Mutating a minibinder against an endonuclease domain-containing protein from Jiella endophytica

The surface this binder covered was mostly one face of a helix, together with a short strand and the loop leading into it. It mixed hydrophobic side chains, including a tryptophan, with charged and polar ones. The target was an endonuclease domain-containing protein from Jiella endophytica, possibly just one domain of it, and the binder was a helical protein of 90 residues. All structures and binding outcomes here were predicted by computer, not measured.

Target sequence: MPHATVPEIHRKNARRMRRAMTEAELKFWNAVRAHRLMGLGFRRQLPVAGFIVDFACPEYHLIVEIDGSQHGDDLDVVRDALRTEWLEQAGWTVVRFWNDEVLRDIDGACAHVLAVIEEKSPGMFVTPAER

Starting binder sequence: SMTKEELIEKMERDLRRLQEKYGIEEEDIEEVLRVLRKAVRGLSLELFVKVLKLIIKYFLKANPDPTPDAAEEVMDMRVEGYDHFSKLMQ

Predicted starting complex, target first:
Amino acid sequence: MPHATVPEIHRKNARRMRRAMTEAELKFWNAVRAHRLMGLGFRRQLPVAGFIVDFACPEYHLIVEIDGSQHGDDLDVVRDALRTEWLEQAGWTVVRFWNDEVLRDIDGACAHVLAVIEEKSPGMFVTPAER
Amino acid sequence: SMTKEELIEKMERDLRRLQEKYGIEEEDIEEVLRVLRKAVRGLSLELFVKVLKLIIKYFLKANPDPTPDAAEEVMDMRVEGYDHFSKLMQ
Repeated sequence: MPHATVPEIHRKNARRMRRAMTEAELKFWNAVRAHRLMGLGFRRQLPVAGFIVDFACPEYHLIVEIDGSQHGDDLDVVRDALRTEWLEQAGWTVVRFWNDEVLRDIDGACAHVLAVIEEKSPGMFVTPAER
Repeated sequence: SMTKEELIEKMERDLRRLQEKYGIEEEDIEEVLRVLRKAVRGLSLELFVKVLKLIIKYFLKANPDPTPDAAEEVMDMRVEGYDHFSKLMQ
């Protein structure tokens, strides 16, 4: 998969290089990177309030996290909820998707992200048809 | 499993340790402990969730840009506290 990028990152952050993106994370990143999603600036693996988050759009204080199917115990679910609550108290809006949601319907996931951002800044994504 | 009073005592010790390590104001810790006692003695999930939120509120007030290690330490205490509380409710 990302064989060409792993050696370049290795010298700077070996721990991050050992955590390759899942297929769903890669699909989401490809949809939003380089301002591809309505010109929004997304970052990957951003440090926020003591955590490293999957994806963030800092201009709108938006975090996007993509979760795998859980076979862990109830404490893993609780930890995820408490992490979300922490990030929200730090002033961020957290949007979560399951892996299969992103894999099945990337356009729907992106539309949801845009809807959340539109709520924060009404009129940001006015379509030409409305004129 | 822990009794109500054992959980309160354990969480008070943990909170006092975090207070000393991370500089949380005494007034703020006293509020957390007051709500904690009501939450655990009354087995109120709503109040216990408030305790978990107050811990972060006051931790971030004192530490607005925490290190990953500090954030993980506070998170671990919150998760452990919730685990014990949920077992009391069973």

The binder's third and fourth helices lay against the target helix from Leu75 to Ala90, with the binder's Met75 reaching the target's Phe51, Arg79, Leu82, Arg83 and Trp86. Each design mutated the working design, meaning the best binder so far, and was compared with it.

The first design made L60Y in the third helix, where the leucine rested against the target's Ala90. Once it was made, the predicted interaction was severely undermined. The tyrosine found no steady contact, so its larger, rigid ring probably did not fit where the leucine had.

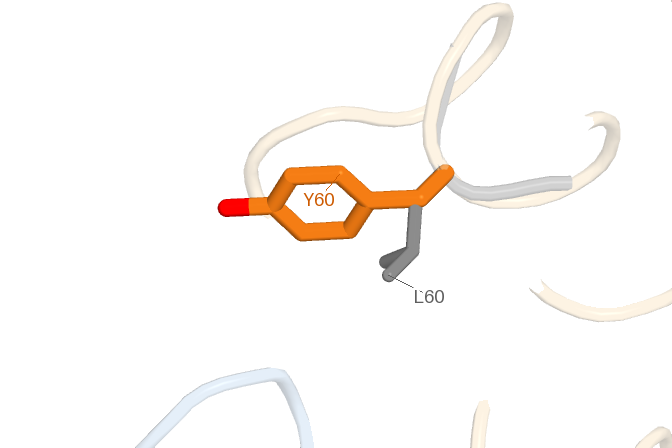
L60Y with the old binder laid onto the new pose, old side chain gray and new orange; target residues, blue in these close-ups, are too distant to appear. In every panel, a dashed line is a polar contact in that particular model; the text counts only contacts that most of the models share.

P68M replaced a fourth-helix proline that only grazed the target's Gly50. The takeaway was that predicted binding improved, and this became the working design. The methionine reached the target's Ile52 on the strand. That added hydrophobic contact may have helped in this setting, though a change in the local backbone could also have mattered.

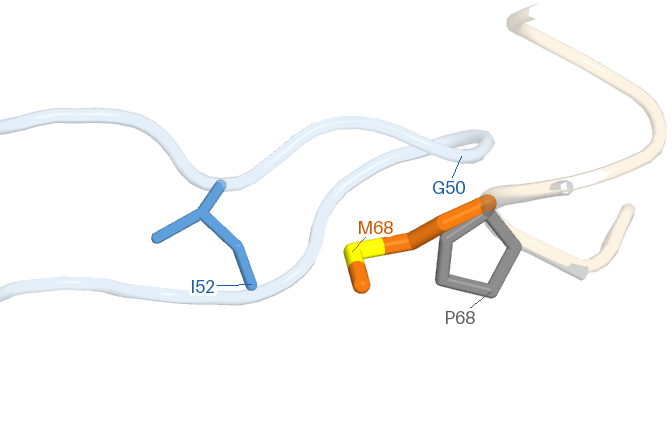
P68M beside the target's Gly50 and Ile52.

P66D changed the loop before the fourth helix, where the proline sat against the target's Ala49. With it included, the binder was predicted to fall far short of the working design. The aspartate still touched Ala49 and the binder's Met68 picked up the target's Gly50, but the binder's Leu60 lost a contact it had been making with the target's Trp86. Proline restricts the backbone, and it may have held this loop in a useful shape.

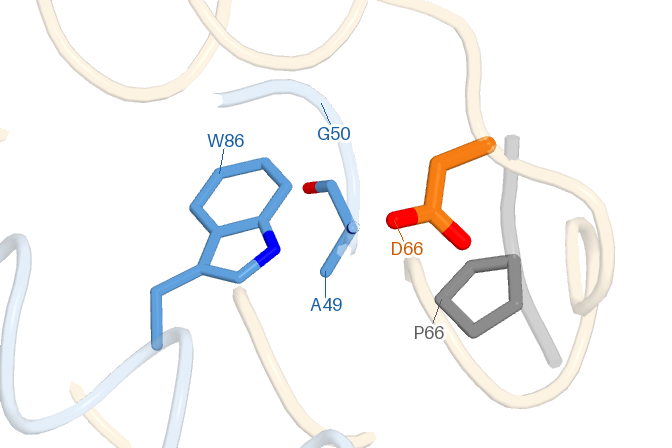
P66D with the target's Ala49, Gly50 and Trp86.

F59Y/P66E paired another change at that proline with one at the third helix's Phe59, which lay against the target's Trp86. Relative to the working design, the pair sharply lowered predicted affinity. No reliable bound arrangement emerged. Losing the proline again was a plausible cause, but the added hydroxyl at position 59 could not be ruled out.

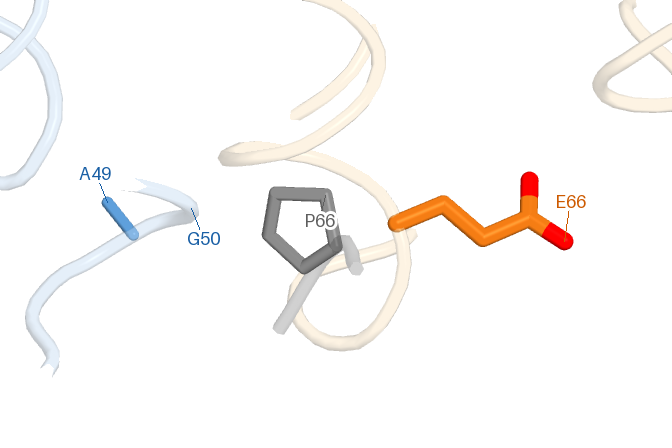
P66E laid onto the earlier pose, near the target's Ala49 and Gly50.

R37K altered a second-helix arginine with no steady target contact. Once it was made, the modelled interaction remained about as it was, and the working design stood. The lysine made no lasting contact either, and it kept the same charge, so the interface presumably had little to respond to.

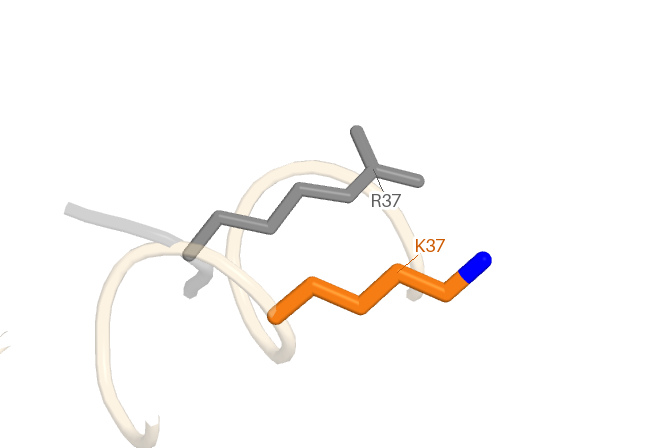
R37K, with no target residue near enough to draw.

M68L/D76G changed two fourth-helix residues: the methionine on the target's Ile52, and an aspartate forming a salt bridge with the target's Arg79. The upshot was that predicted binding deteriorated. The leucine touched the target's Gly50, Phe51 and Ile52, but the glycine touched nothing. The binder's Lys57 also lost its backbone hydrogen bond to the target's Gln89, and its Ala71 left the target's Phe51. Losing the salt bridge and loosening the helix with glycine could explain this, although neither mutation was tested alone.

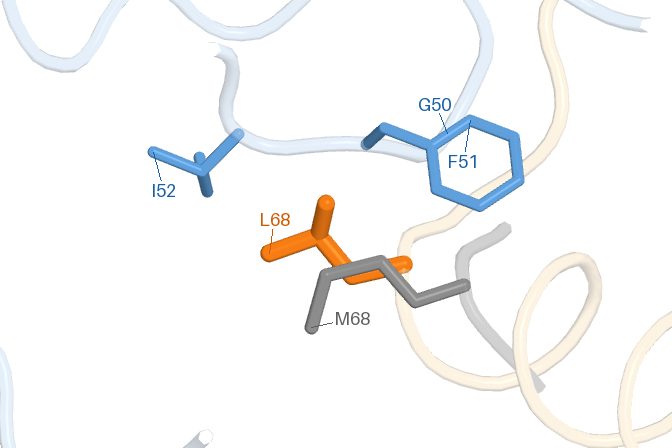
M68L against the target's Gly50, Phe51 and Ile52.

D83Y replaced an aspartate late in the fourth helix that touched the target's Leu75. Carrying it, the binder was expected to track the working design closely, and it was not kept. The tyrosine also lay on Leu75, and the binder's Glu72 gained a contact with the target's Lys12. An aromatic ring might seem a better partner for leucine, but this edge of the interface appeared indifferent to the swap.

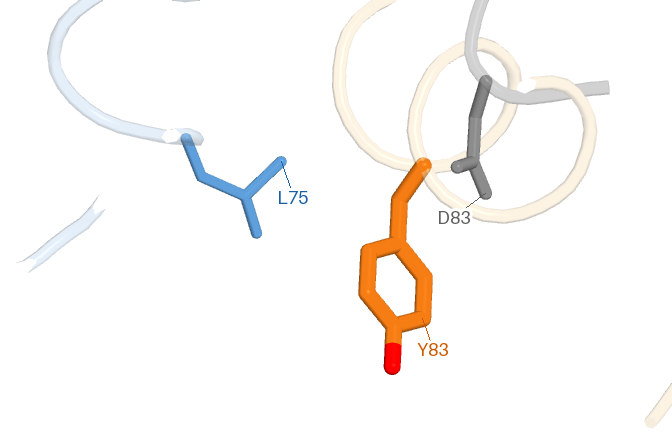
D83Y next to the target's Leu75.

K53E/F59W changed two third-helix residues. Lys53 lay against the target's Glu85 and made a backbone hydrogen bond with its Gln89, while Phe59 met its Trp86. Against the working design, the pair reduced predicted affinity. All those contacts survived, but the new glutamate put negative charge beside Glu85. Repulsion was one likely cost, and the bulkier tryptophan may have been another.

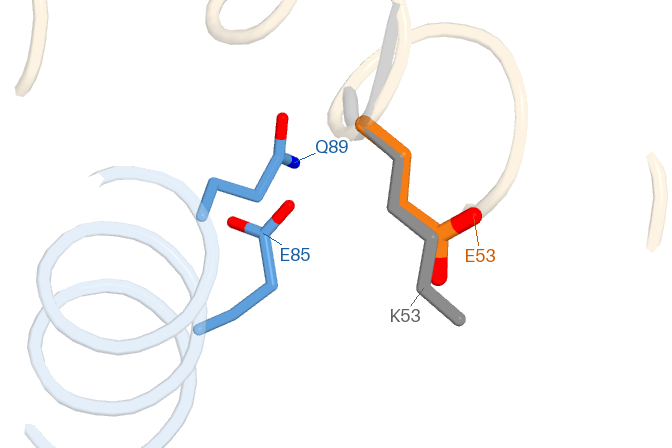
K53E with the target's Glu85 and Gln89, the old binder laid onto the new pose.

P66I/A71V changed the loop proline on the target's Ala49 and a fourth-helix alanine tucked against the target's Gly50, Phe51 and Trp86. Once both were made, the predicted interaction was badly weakened, with no dependable pose to inspect. Valine may have crowded a space suited to a methyl group, but the missing proline might have been enough by itself.

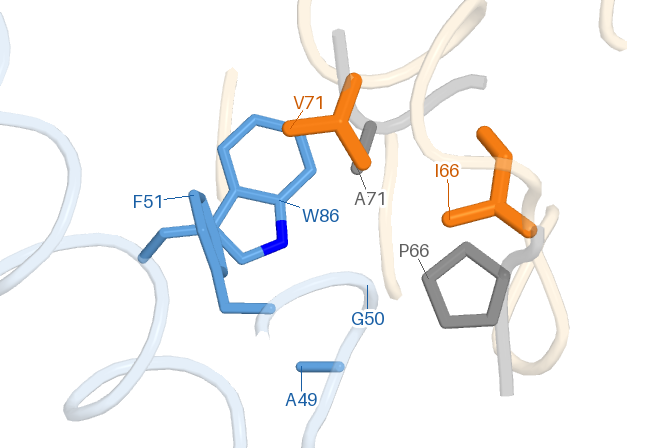
P66I/A71V with the target's Ala49, Gly50, Phe51 and Trp86.

D76S/V79S changed two fourth-helix partners of the target's Arg79, the aspartate that paired with its charge and the valine that leaned on it. The result was a steep fall in predicted binding. Ser76 had no steady contact, and Ser79 only brushed the target's Leu82. The binder's Met75 also lost Arg79, and its Asp83 lost the target's Leu75. Two short, neutral side chains probably left the arginine poorly held, though their shares could not be separated.

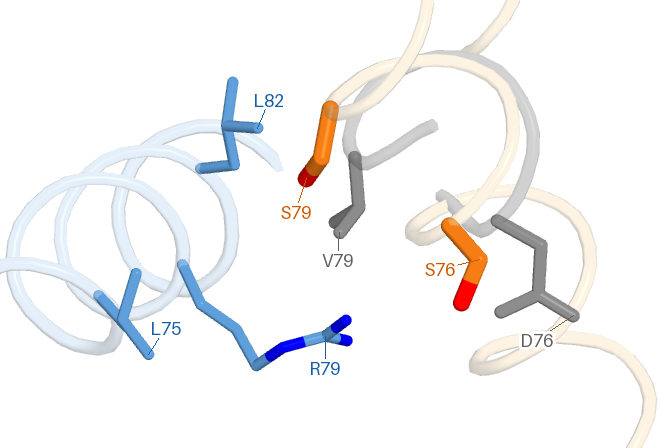
D76S/V79S with the target's Leu75, Arg79 and Leu82.

I56L/R78K made two conservative swaps. Ile56, in the third helix, touched the target's Trp86 and Gln89. Arg78, in the fourth, lay on the target's Leu82 and formed a salt bridge with its Glu85. With both included, the binder was predicted to do far worse than the working design, and no convincing complex formed. Hydrophobicity and charge were preserved, so side-chain shape probably mattered at one or both positions.

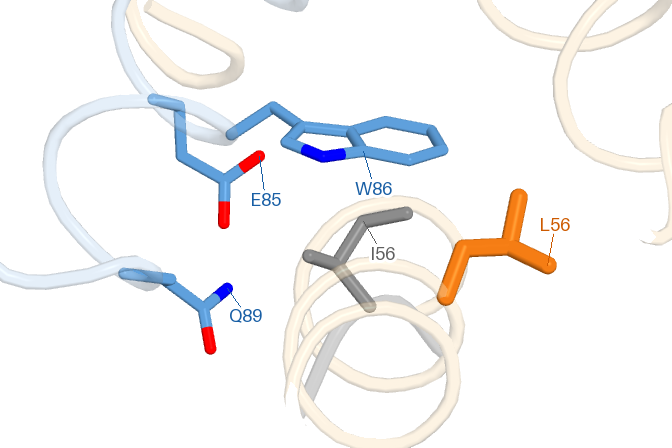
I56L laid onto the earlier pose, near the target's Glu85, Trp86 and Gln89.

K57L replaced the third-helix lysine that made a backbone hydrogen bond with the target's Gln89. Taking the working design as the baseline, it greatly lowered predicted affinity. The binder had no trustworthy placement on the target. A backbone bond need not depend on the side chain, so the contacts did not explain the loss. This position may prefer a polar or positive residue.

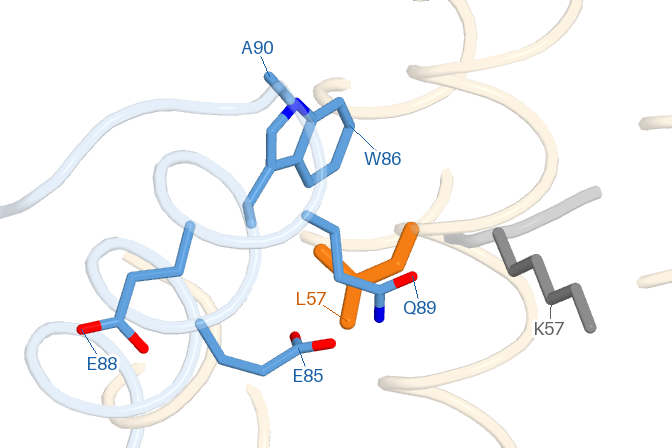
K57L laid onto the earlier pose, near the target's Glu85, Trp86, Glu88, Gln89 and Ala90.

F59W/D83N changed the phenylalanine on the target's Trp86 and the aspartate on the target's Leu75. Once they were made, the modelled interaction weakened. The tryptophan kept the Trp86 contact, while the asparagine only skimmed the target's Leu75 and Val78. The binder's Leu60 lost Trp86, and its Ala71 lost the target's Phe51. The larger ring may have displaced its neighbours. Both designs containing F59W scored worse, but each carried a second mutation.

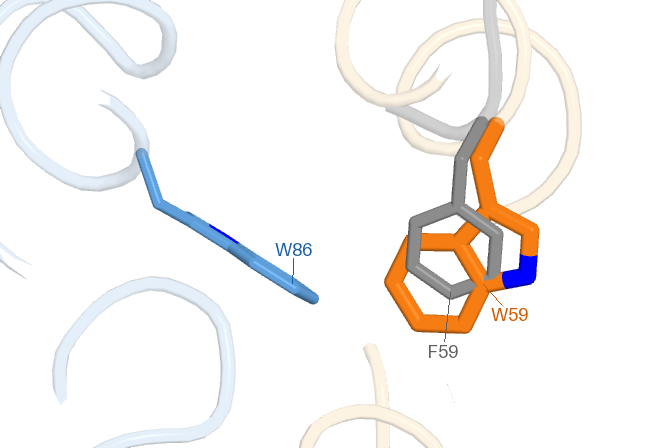
F59W against the target's Trp86.

R17Y/R78M changed a first-helix arginine with no steady target contact, along with the arginine that lay on the target's Leu82 and paired with its Glu85. The takeaway was better predicted binding, and this became the working design. Tyr17 stayed clear of the target. Met78 gave up the salt bridge but packed against both Leu82 and the target's Trp86, and the binder's Ile56 gained Glu85. Hydrophobic packing plausibly outweighed the lost charge pair, although an indirect contribution from R17Y remained possible.

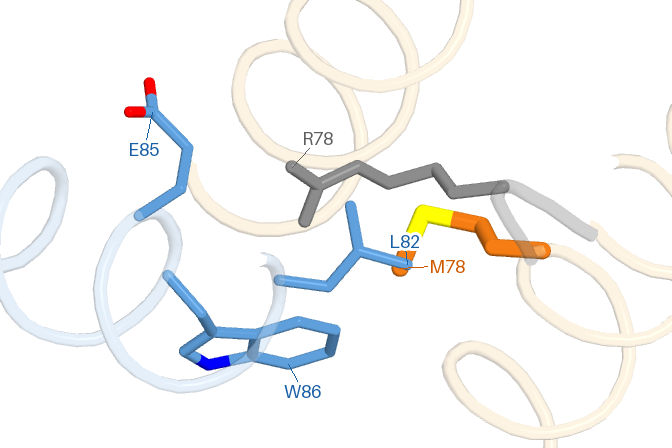
R78M with the target's Leu82, Glu85 and Trp86.

M68P returned the fourth-helix methionine on the target's Ile52 to the original proline. With it included, the binder was expected to roughly match the working design, which kept its methionine. The proline barely reached the target's Gly50, and the binder's Ala71 lost the target's Phe51. The earlier benefit of methionine thus seemed to depend on context, perhaps mattering less once R17Y/R78M was present.

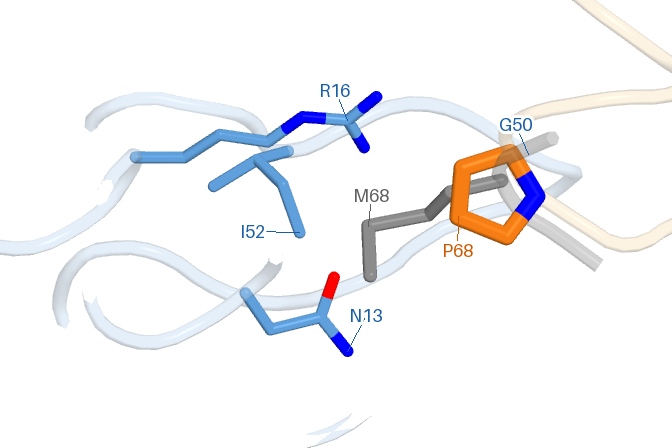
M68P with the target's Asn13, Arg16, Gly50 and Ile52.

V79A shortened the fourth-helix valine, which by now touched the target's Leu75 and Arg79. Compared with the working design, it left predicted affinity near baseline and was not adopted. The alanine kept Arg79, while both it and the binder's Asp83 lost Leu75. Those contacts therefore seemed dispensable. The earlier D76S/V79S loss may have owed more to the missing aspartate, or to serine's polarity, than to reduced size at position 79.

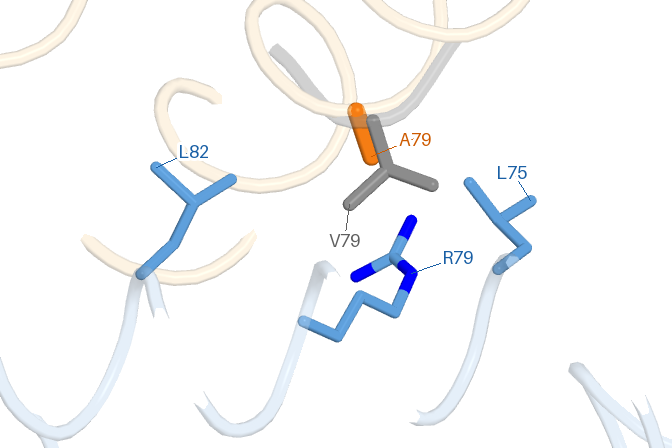
V79A with the target's Leu75, Arg79 and Leu82.

L52M changed a third-helix leucine lying on the target's Leu82. Once it was made, the predicted interaction was essentially preserved, and the working design stayed. The methionine met the same residue, suggesting that either hydrophobic side chain could fill this space.

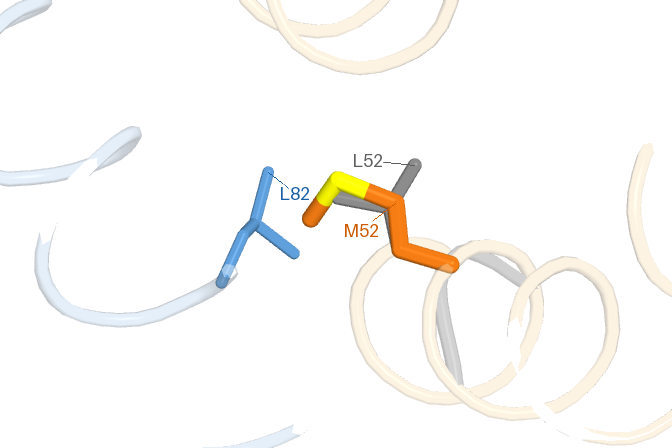
L52M beside the target's Leu82, the old binder laid onto the new pose.

The best design overall carried R17Y/P68M/R78M and was predicted to bind far better than the starting binder. Its interface was modelled with confidence, and also included salt bridges from the binder's Asp69 and Glu72 to the target's Arg15.

Final binder sequence: SMTKEELIEKMERDLRYLQEKYGIEEEDIEEVLRVLRKAVRGLSLELFVKVLKLIIKYFLKANPDPTMDAAEEVMDMMVEGYDHFSKLMQ

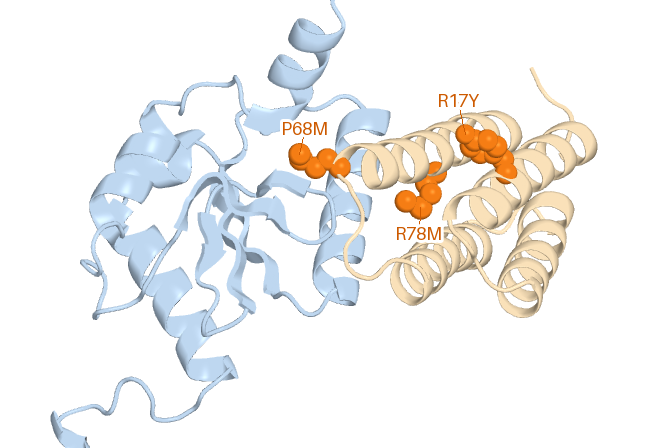
The final complex, target pale blue and binder pale orange, with side chains that differ from the start as orange spheres.

For this target, the predictions favored close hydrophobic packing around its Trp86 and Leu82, supplied by the binder's Leu52, Ile56, Phe59, Leu60, Ala71, Val74, Met75 and Met78. They also favored keeping the binder's Pro66 in the loop, Lys57 by the target's Gln89 and, less certainly, Asp76 opposite the target's Arg79. Methionine at binder position 68 was helpful or neutral, depending on context. There was room for methionine at 52, alanine at 79 and tyrosine at 83.

The clearest things to avoid were L60Y, P66D and K57L, each costly alone in the predictions. Paired mutations gave weaker warnings against larger side chains at binder positions 59 and 71, negative charge near the target's Glu85, serines facing its Arg79, and even the mild-looking I56L/R78K.